# Fitting a minibinder to a GyrI-like protein

The binder covers a surface made of helices, strands and loops on a GyrI-like small molecule binding domain-containing protein. Aromatic side chains and exposed glycines make up much of this patch, with several glutamates around them.

Target sequence: MSAKITKVTKEHLPSLRFIGKRYTNADRIGGFGHKWGEWFENGWFTSLEKLGELKNIENGYIGFMRCDFSSIENTFEYWIGMFLPENTEAPDGFAFIDLPESDVAVCWISGKENDGIYDMHGDCISKFKEEGMGNFRSDYENRACFFERYNCPRFTEQDADGNIILDYGIYLAD

Starting binder, 81 residues: MTIFSIIYKVLVGLLQEGEAKGGKMSDKELVKELKEVLEELKENEEFSEDAEELLEMIDEAGDDDSEVWFIIMRFYQKKHK

A model of the two together, with the target as the first chain:
Amino acid sequence: MSAKITKVTKEHLPSLRFIGKRYTNADRIGGFGHKWGEWFENGWFTSLEKLGELKNIENGYIGFMRCDFSSIENTFEYWIGMFLPENTEAPDGFAFIDLPESDVAVCWISGKENDGIYDMHGDCISKFKEEGMGNFRSDYENRACFFERYNCPRFTEQDADGNIILDYGIYLAD
Amino acid sequence: MTIFSIIYKVLVGLLQEGEAKGGKMSDKELVKELKEVLEELKENEEFSEDAEELLEMIDEAGDDDSEVWFIIMRFYQKKHK
Repeated sequence: MSAKITKVTKEHLPSLRFIGKRYTNADRIGGFGHKWGEWFENGWFTSLEKLGELKNIENGYIGFMRCDFSSIENTFEYWIGMFLPENTEAPDGFAFIDLPESDVAVCWISGKENDGIYDMHGDCISKFKEEGMGNFRSDYENRACFFERYNCPRFTEQDADGNIILDYGIYLAD
Repeated sequence: MTIFSIIYKVLVGLLQEGEAKGGKMSDKELVKELKEVLEELKENEEFSEDAEELLEMIDEAGDDDSEVWFIIMRFYQKKHK
């Protein structure tokens, strides 16, 4: 019983706006799951889905993270939201991150809910380096940008073996 | 009121109660409490179909230490996408 990386690929994302809500370590109650519950309770994904859609990319609900790997505890940000078209106006109560056109490295993490699919960050990073995608983008505050993408249907539907798939991605340097 | 409002209030209440007592609420305990709430909701005509579906998804996850909020996310996505 263990999660496995079943696909490693490079995707290309256009310039886009990530719109969502920002959280920090002060918001943790064991993690950020309760913030996801707040999103479901308030219908905030429905609010974002009305604003637009990026065509020709893999999308989903996004757990977006950025931090300076040399100072993780003091710089870590956790965002819940969606990738939306460049210049989409964020409604009241939402914040945004403008992201450049970029390649991203993506792993598909396959397993059952209890196989550790949510704990594979280190394995994904190692796999990206093995595949020649280890040059990660840093922003103006020296932060890497990485995300979990809860794609429908591969995250929501079990395959023939009972497995679901979580997407894990990271922005690459030029 | 939606089933997600009920679930959110119960689970956040349990998390906050655990922190007030200086303890930690495990994922196993949250799943157990969620299942109890869902069993009660099966008796409510407004929520019974959703409660049964979510209970089935919890059983499919395979044990009590699954990440409960992500099971709820999968349920939400199925109902809304």

All structures and effects on binding here are a model's predictions, not measurements. Each trial tests one binder mutation against the parent sequence, the best design up to that point.

## Trial 1

Q: What does His80→Trp do in the binder's fourth helix?

A: Computed binding goes down sharply. Histidine only grazes target Tyr61, and with tryptophan the model cannot place the binder reliably. The larger ring may not fit here.

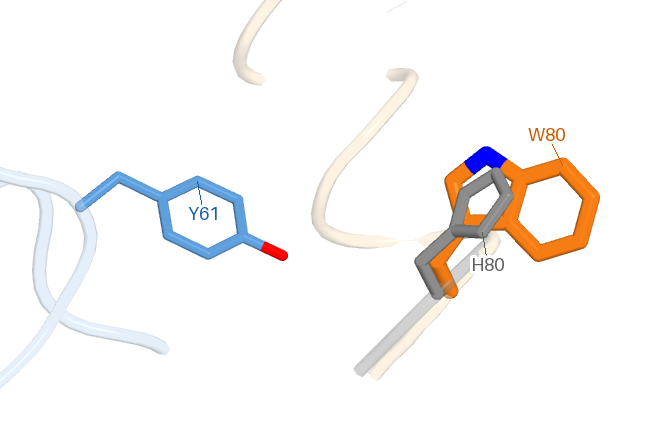
His80→Trp beside target Tyr61, with the old side chain gray, the new one orange and target residues blue. These views use one predicted model apiece and draw its polar contacts as dashes; the discussion ignores those that don't recur across predictions.

## Trial 2

Q: How does Glu19→Gln fare in the first helix?

A: The prediction is essentially unchanged, and the parent stays. Glutamate rests against target Ile29, while glutamine just brushes Arg28 and Ile29. The negative charge appears dispensable.

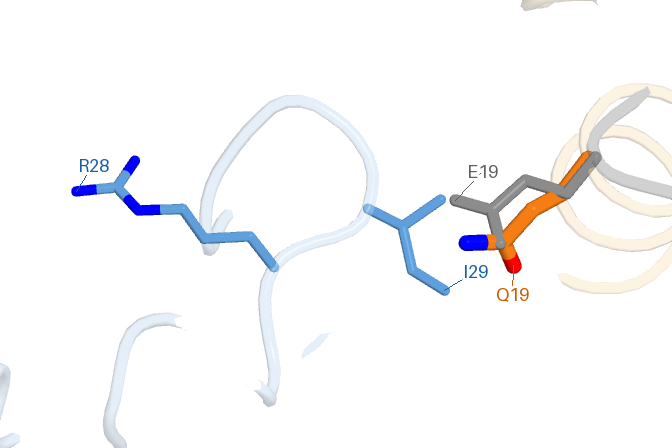
Glu19→Gln with target Arg28 and Ile29.

## Trial 3

Q: What about Glu60→Asp in the third helix?

A: Computed binding holds level, so Glu60 remains. Both acids merely skim target Gln158. Binder Glu19 also loses its contact with target Ile29, at no evident cost.

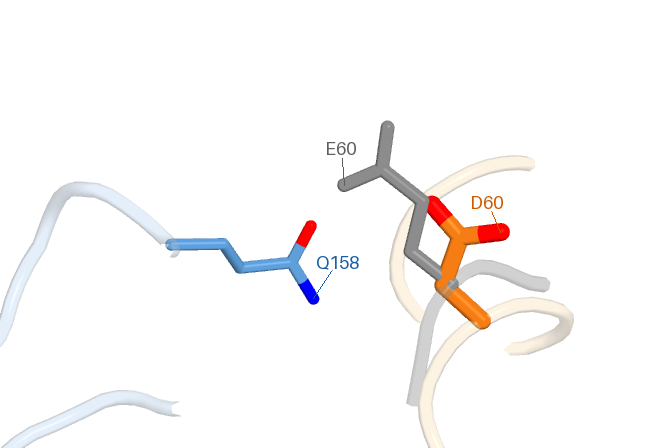
Glu60→Asp near target Gln158.

## Trial 4

Q: What follows from Val12→Ile in the first helix?

A: The modelled interaction gets stronger, and Ile12 joins the parent sequence. Valine hardly reaches target His34, whereas isoleucine settles against it. The extra carbon probably fills a small gap while keeping the side chain nonpolar and branched.

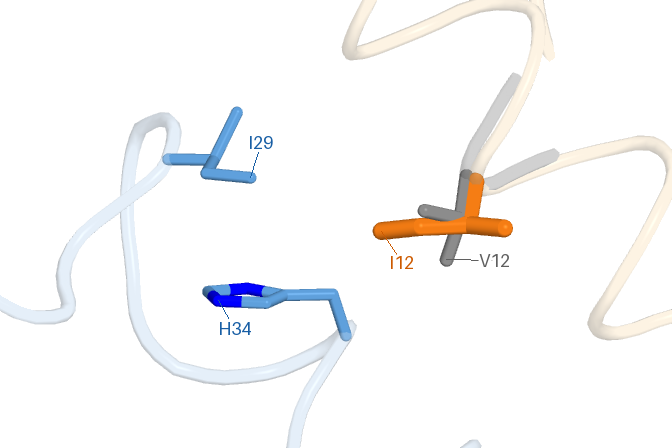
Val12→Ile with target Ile29 and His34.

## Trial 5

Q: How does Ser5→Ala compare, earlier in that helix?

A: It comes out behind in the prediction and is dropped. Alanine sits more closely against target Glu41 than serine does, and binder Tyr76 gains contact with target Phe45. These gains do not explain the decline, though a hydroxyl may suit the neighboring carboxylate better than a methyl does.

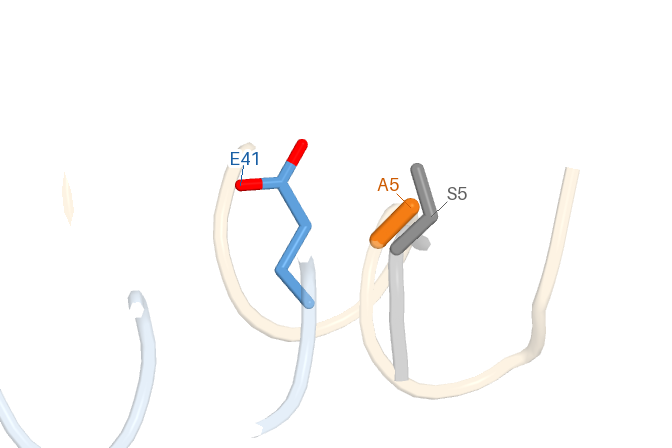
Ser5→Ala beside target Glu41.

## Trial 6

Q: What happens with Leu15→Glu in the first helix?

A: It is predicted to diminish binding greatly. Leucine makes a hydrophobic contact with target Ile29, and the glutamate variant has no dependable bound position. A charge is presumably costly against this nonpolar side chain.

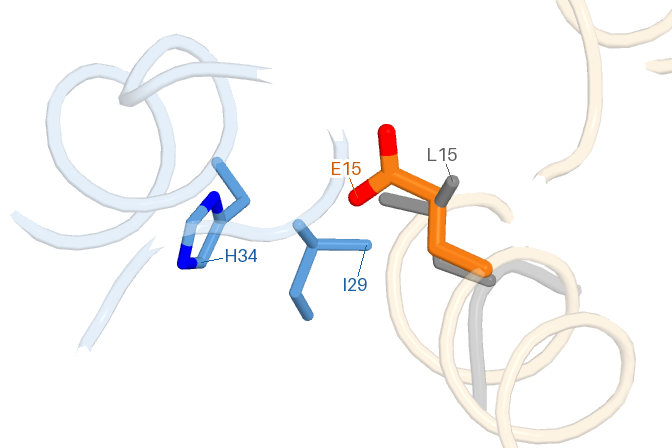
Leu15→Glu with target Ile29 and His34.

## Trial 7

Q: Does Asp63→Asn, in a binder loop, matter?

A: The prediction scarcely moves, and Asp63 stays. Neither residue touches the target consistently, which likely explains why the charge makes little difference.

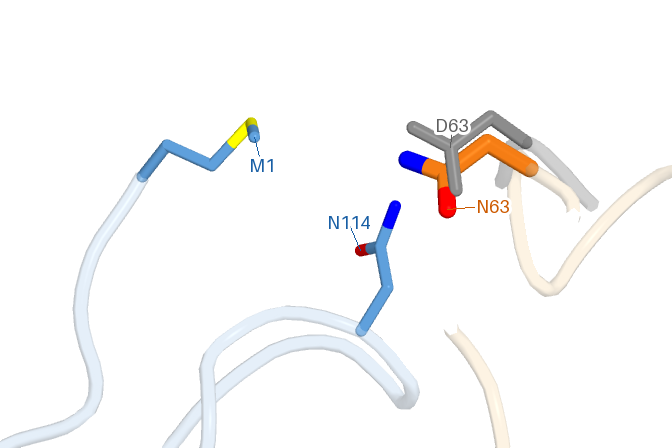
Asp63→Asn with target Met1 and Asn114.

## Trial 8

Q: What is the effect of Trp69→Arg in the fourth helix?

A: The modelled interaction gets much weaker. Tryptophan lies across target Gly33, His34 and Gly37, while arginine leaves the docking uncertain. Glycines expose the helix backbone, a surface that a broad, flat ring probably covers better than a flexible, charged chain.

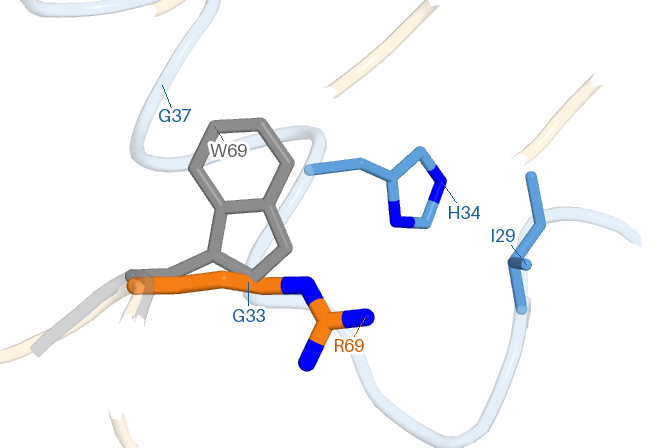
Trp69→Arg with target Ile29, Gly33, His34 and Gly37.

## Trial 9

Q: And Met73→Leu, one turn along?

A: Computed binding goes up, and Leu73 is carried forward alongside Ile12. Both side chains nestle among target Trp36, Phe40, Tyr150 and Phe155, so the contacts alone do not explain the gain. Leucine is less flexible and may fit this aromatic pocket more snugly.

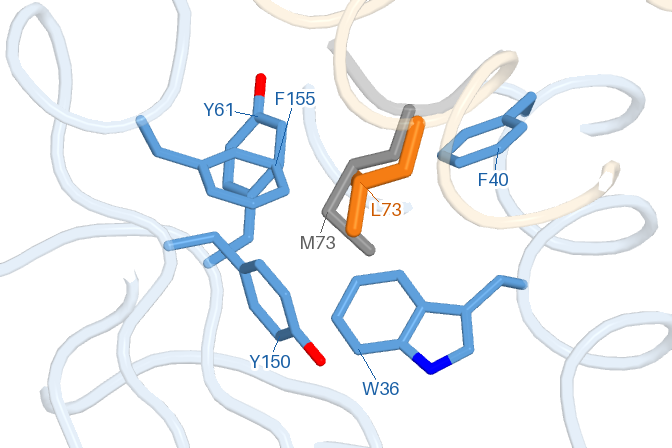
Met73→Leu among target Trp36, Phe40, Tyr61, Tyr150 and Phe155.

## Trial 10

Q: Where does Tyr76→Thr, in the same helix, leave the design?

A: It falls far behind in the prediction. Tyrosine leans on target Phe40 and Tyr61, but with threonine no trustworthy complex emerges. Threonine is probably too short to span those rings, and it is also less suited to a helix.

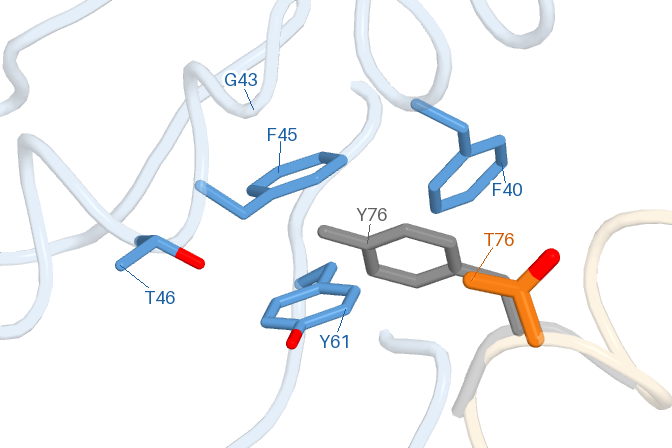
Tyr76→Thr with target Phe40, Gly43, Phe45, Thr46 and Tyr61.

## Trial 11

Q: What does Phe70→Leu change in the fourth helix?

A: The modelled interaction gets weaker, so Phe70 stays. In the parent, phenylalanine meets target Trp36, Tyr118 and Tyr150, while leucine keeps only Tyr118. Being nonpolar seems insufficient without the ring's size and shape.

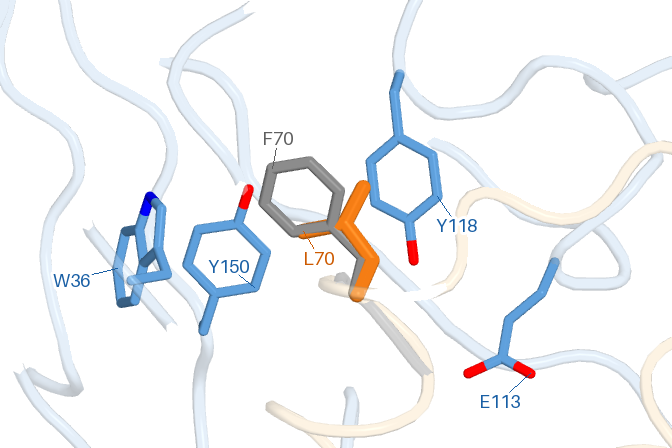
Phe70→Leu with target Trp36, Glu113, Tyr118 and Tyr150.

## Trial 12

Q: How does Gln77→Tyr do, late in that helix?

A: Computed binding drops steeply. Glutamine contacts target Tyr61, Tyr150 and Thr156 and forms a hydrogen bond to the Tyr150 backbone. Tyrosine keeps those neighbors and adds Asn151 and Cys152, but loses the hydrogen bond. That well-placed polar link may be worth more than wider contact.

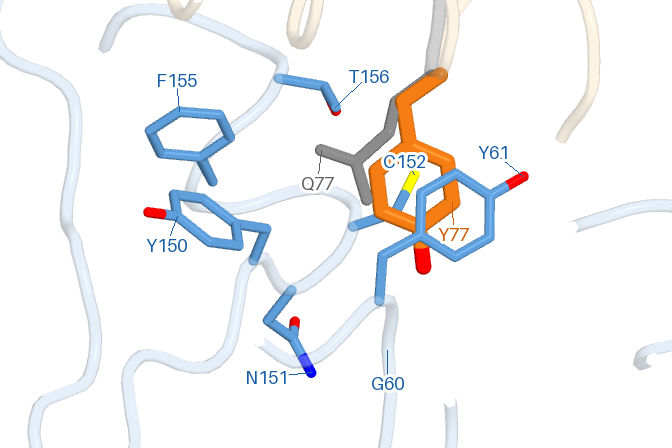
Gln77→Tyr with target Gly60, Tyr61, Tyr150, Asn151, Cys152, Phe155 and Thr156.

## Trial 13

Q: What comes of Lys9→Asn in the first helix?

A: It roughly ties with the parent in the prediction and is not adopted. Either residue only glances off target Glu41, so lysine's opposite charge apparently contributes little.

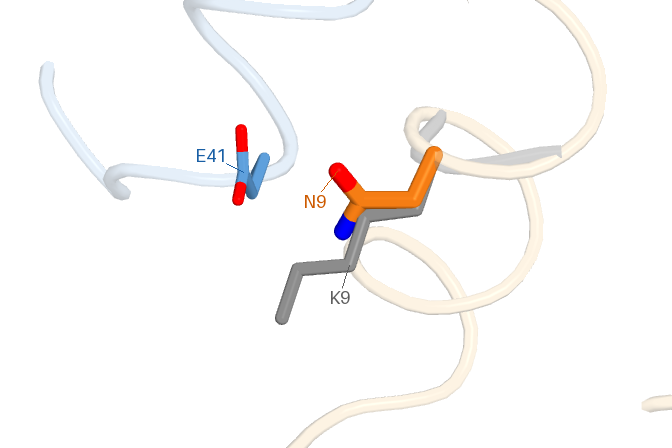
Lys9→Asn near target Glu41.

## Trial 14

Q: What about Phe70→Ala, back in the fourth helix?

A: The variant is far inferior by the computed score. Like leucine, alanine retains target Tyr118 and loses Trp36 and Tyr150. Its larger penalty suggests that bulk matters here, with a methyl leaving more space empty.

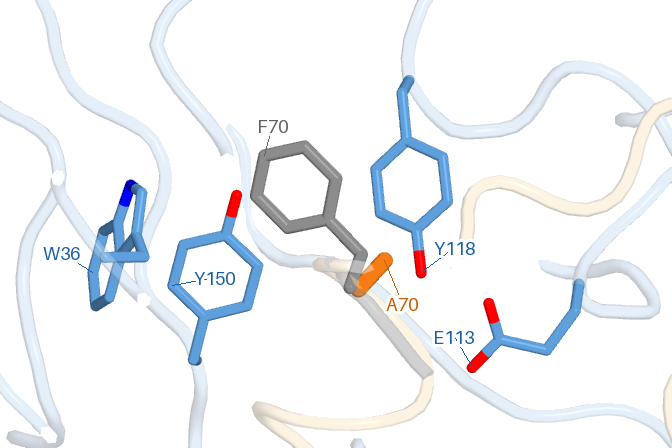
Phe70→Ala with target Trp36, Glu113, Tyr118 and Tyr150.

## Trial 15

Q: How does Leu73→Lys turn out?

A: Predicted binding goes down heavily, and Leu73 stays. Lysine still touches target Trp36, Phe40 and Tyr150, and even hydrogen-bonds to Tyr150. However, it loses Phe155, and binder Phe70 parts from Trp36. The new bond probably cannot repay the cost of burying a charge where methionine and leucine both fit.

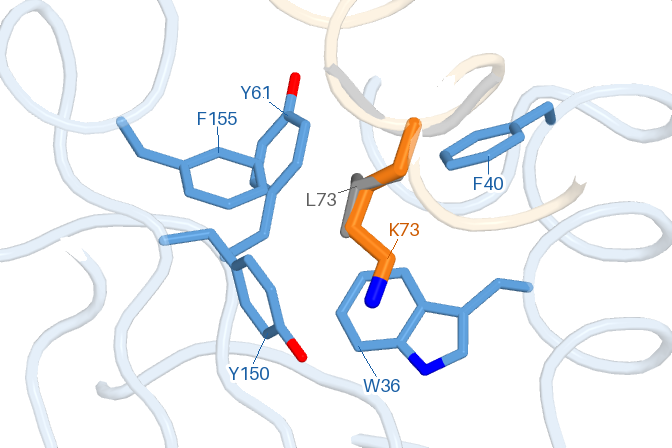
Leu73→Lys among target Trp36, Phe40, Tyr61, Tyr150 and Phe155.

## Trial 16

Q: What does Glu67→Leu do, early in the fourth helix?

A: It is predicted to boost binding and enters the parent sequence. Glutamate contacts only target Tyr118, while leucine also reaches Glu113 and Asn114. Removing a negative charge near Glu113 and adding nonpolar surface may both help. Elsewhere, binder Ser5 and Glu60 gain hydrogen bonds to target Glu41 and Gln158, respectively, while Phe70 loses Trp36 and Tyr150, so the cause may not be purely local.

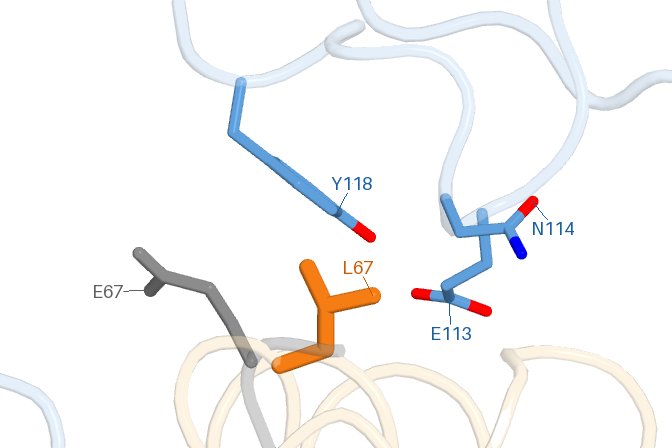
Glu67→Leu with target Glu113, Asn114 and Tyr118.

## The resulting design

The best design carries Val12→Ile + Glu67→Leu + Met73→Leu. It comes out far ahead of the start in the prediction, with a confidently modelled interface.

Final sequence: MTIFSIIYKVLIGLLQEGEAKGGKMSDKELVKELKEVLEELKENEEFSEDAEELLEMIDEAGDDDSLVWFIILRFYQKKHK

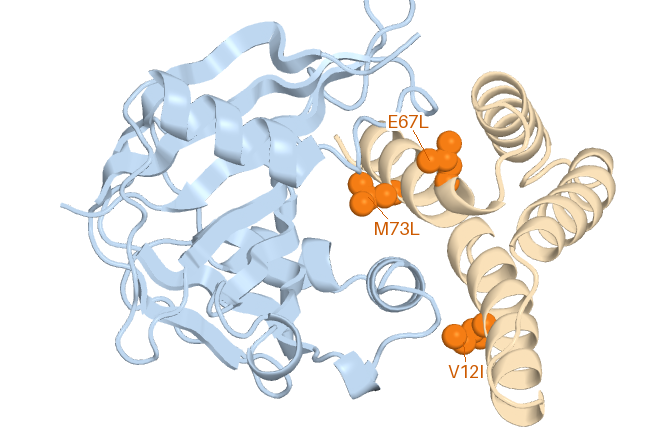
The whole final complex, with the target pale blue, the binder pale orange and side chains that differ from the start as orange spheres.

## What this target wants

The predictions favor a largely nonpolar face on the binder's fourth helix. Leu73 fills the target's aromatic pocket, Trp69 covers its glycine-bearing helix, and Tyr76 spans its Phe40 and Tyr61. Position 70 does best with phenylalanine among the residues tried, although only its contact with target Tyr118 persists in the final model. Leucine is preferred to glutamate at 67. On the first helix, nonpolar Ile12 and Leu15 meet target His34 and Ile29.

Polar residues are favored at particular spots: binder Gln77 bonds to the backbone of target Tyr150, and Ser5 to target Glu41. Binder Arg74 and Lys81 form modelled salt bridges with target Glu113 and Glu49, though neither is tested by mutation. Binder positions 9, 19, 60 and 63 tolerate the polar swaps tried.

The predictions argue against charges at binder positions 15, 69 and 73, smaller side chains at 70 and 76, and large rings at 77 and 80. They reward a close, chemically matched fit more reliably than a longer list of contacts.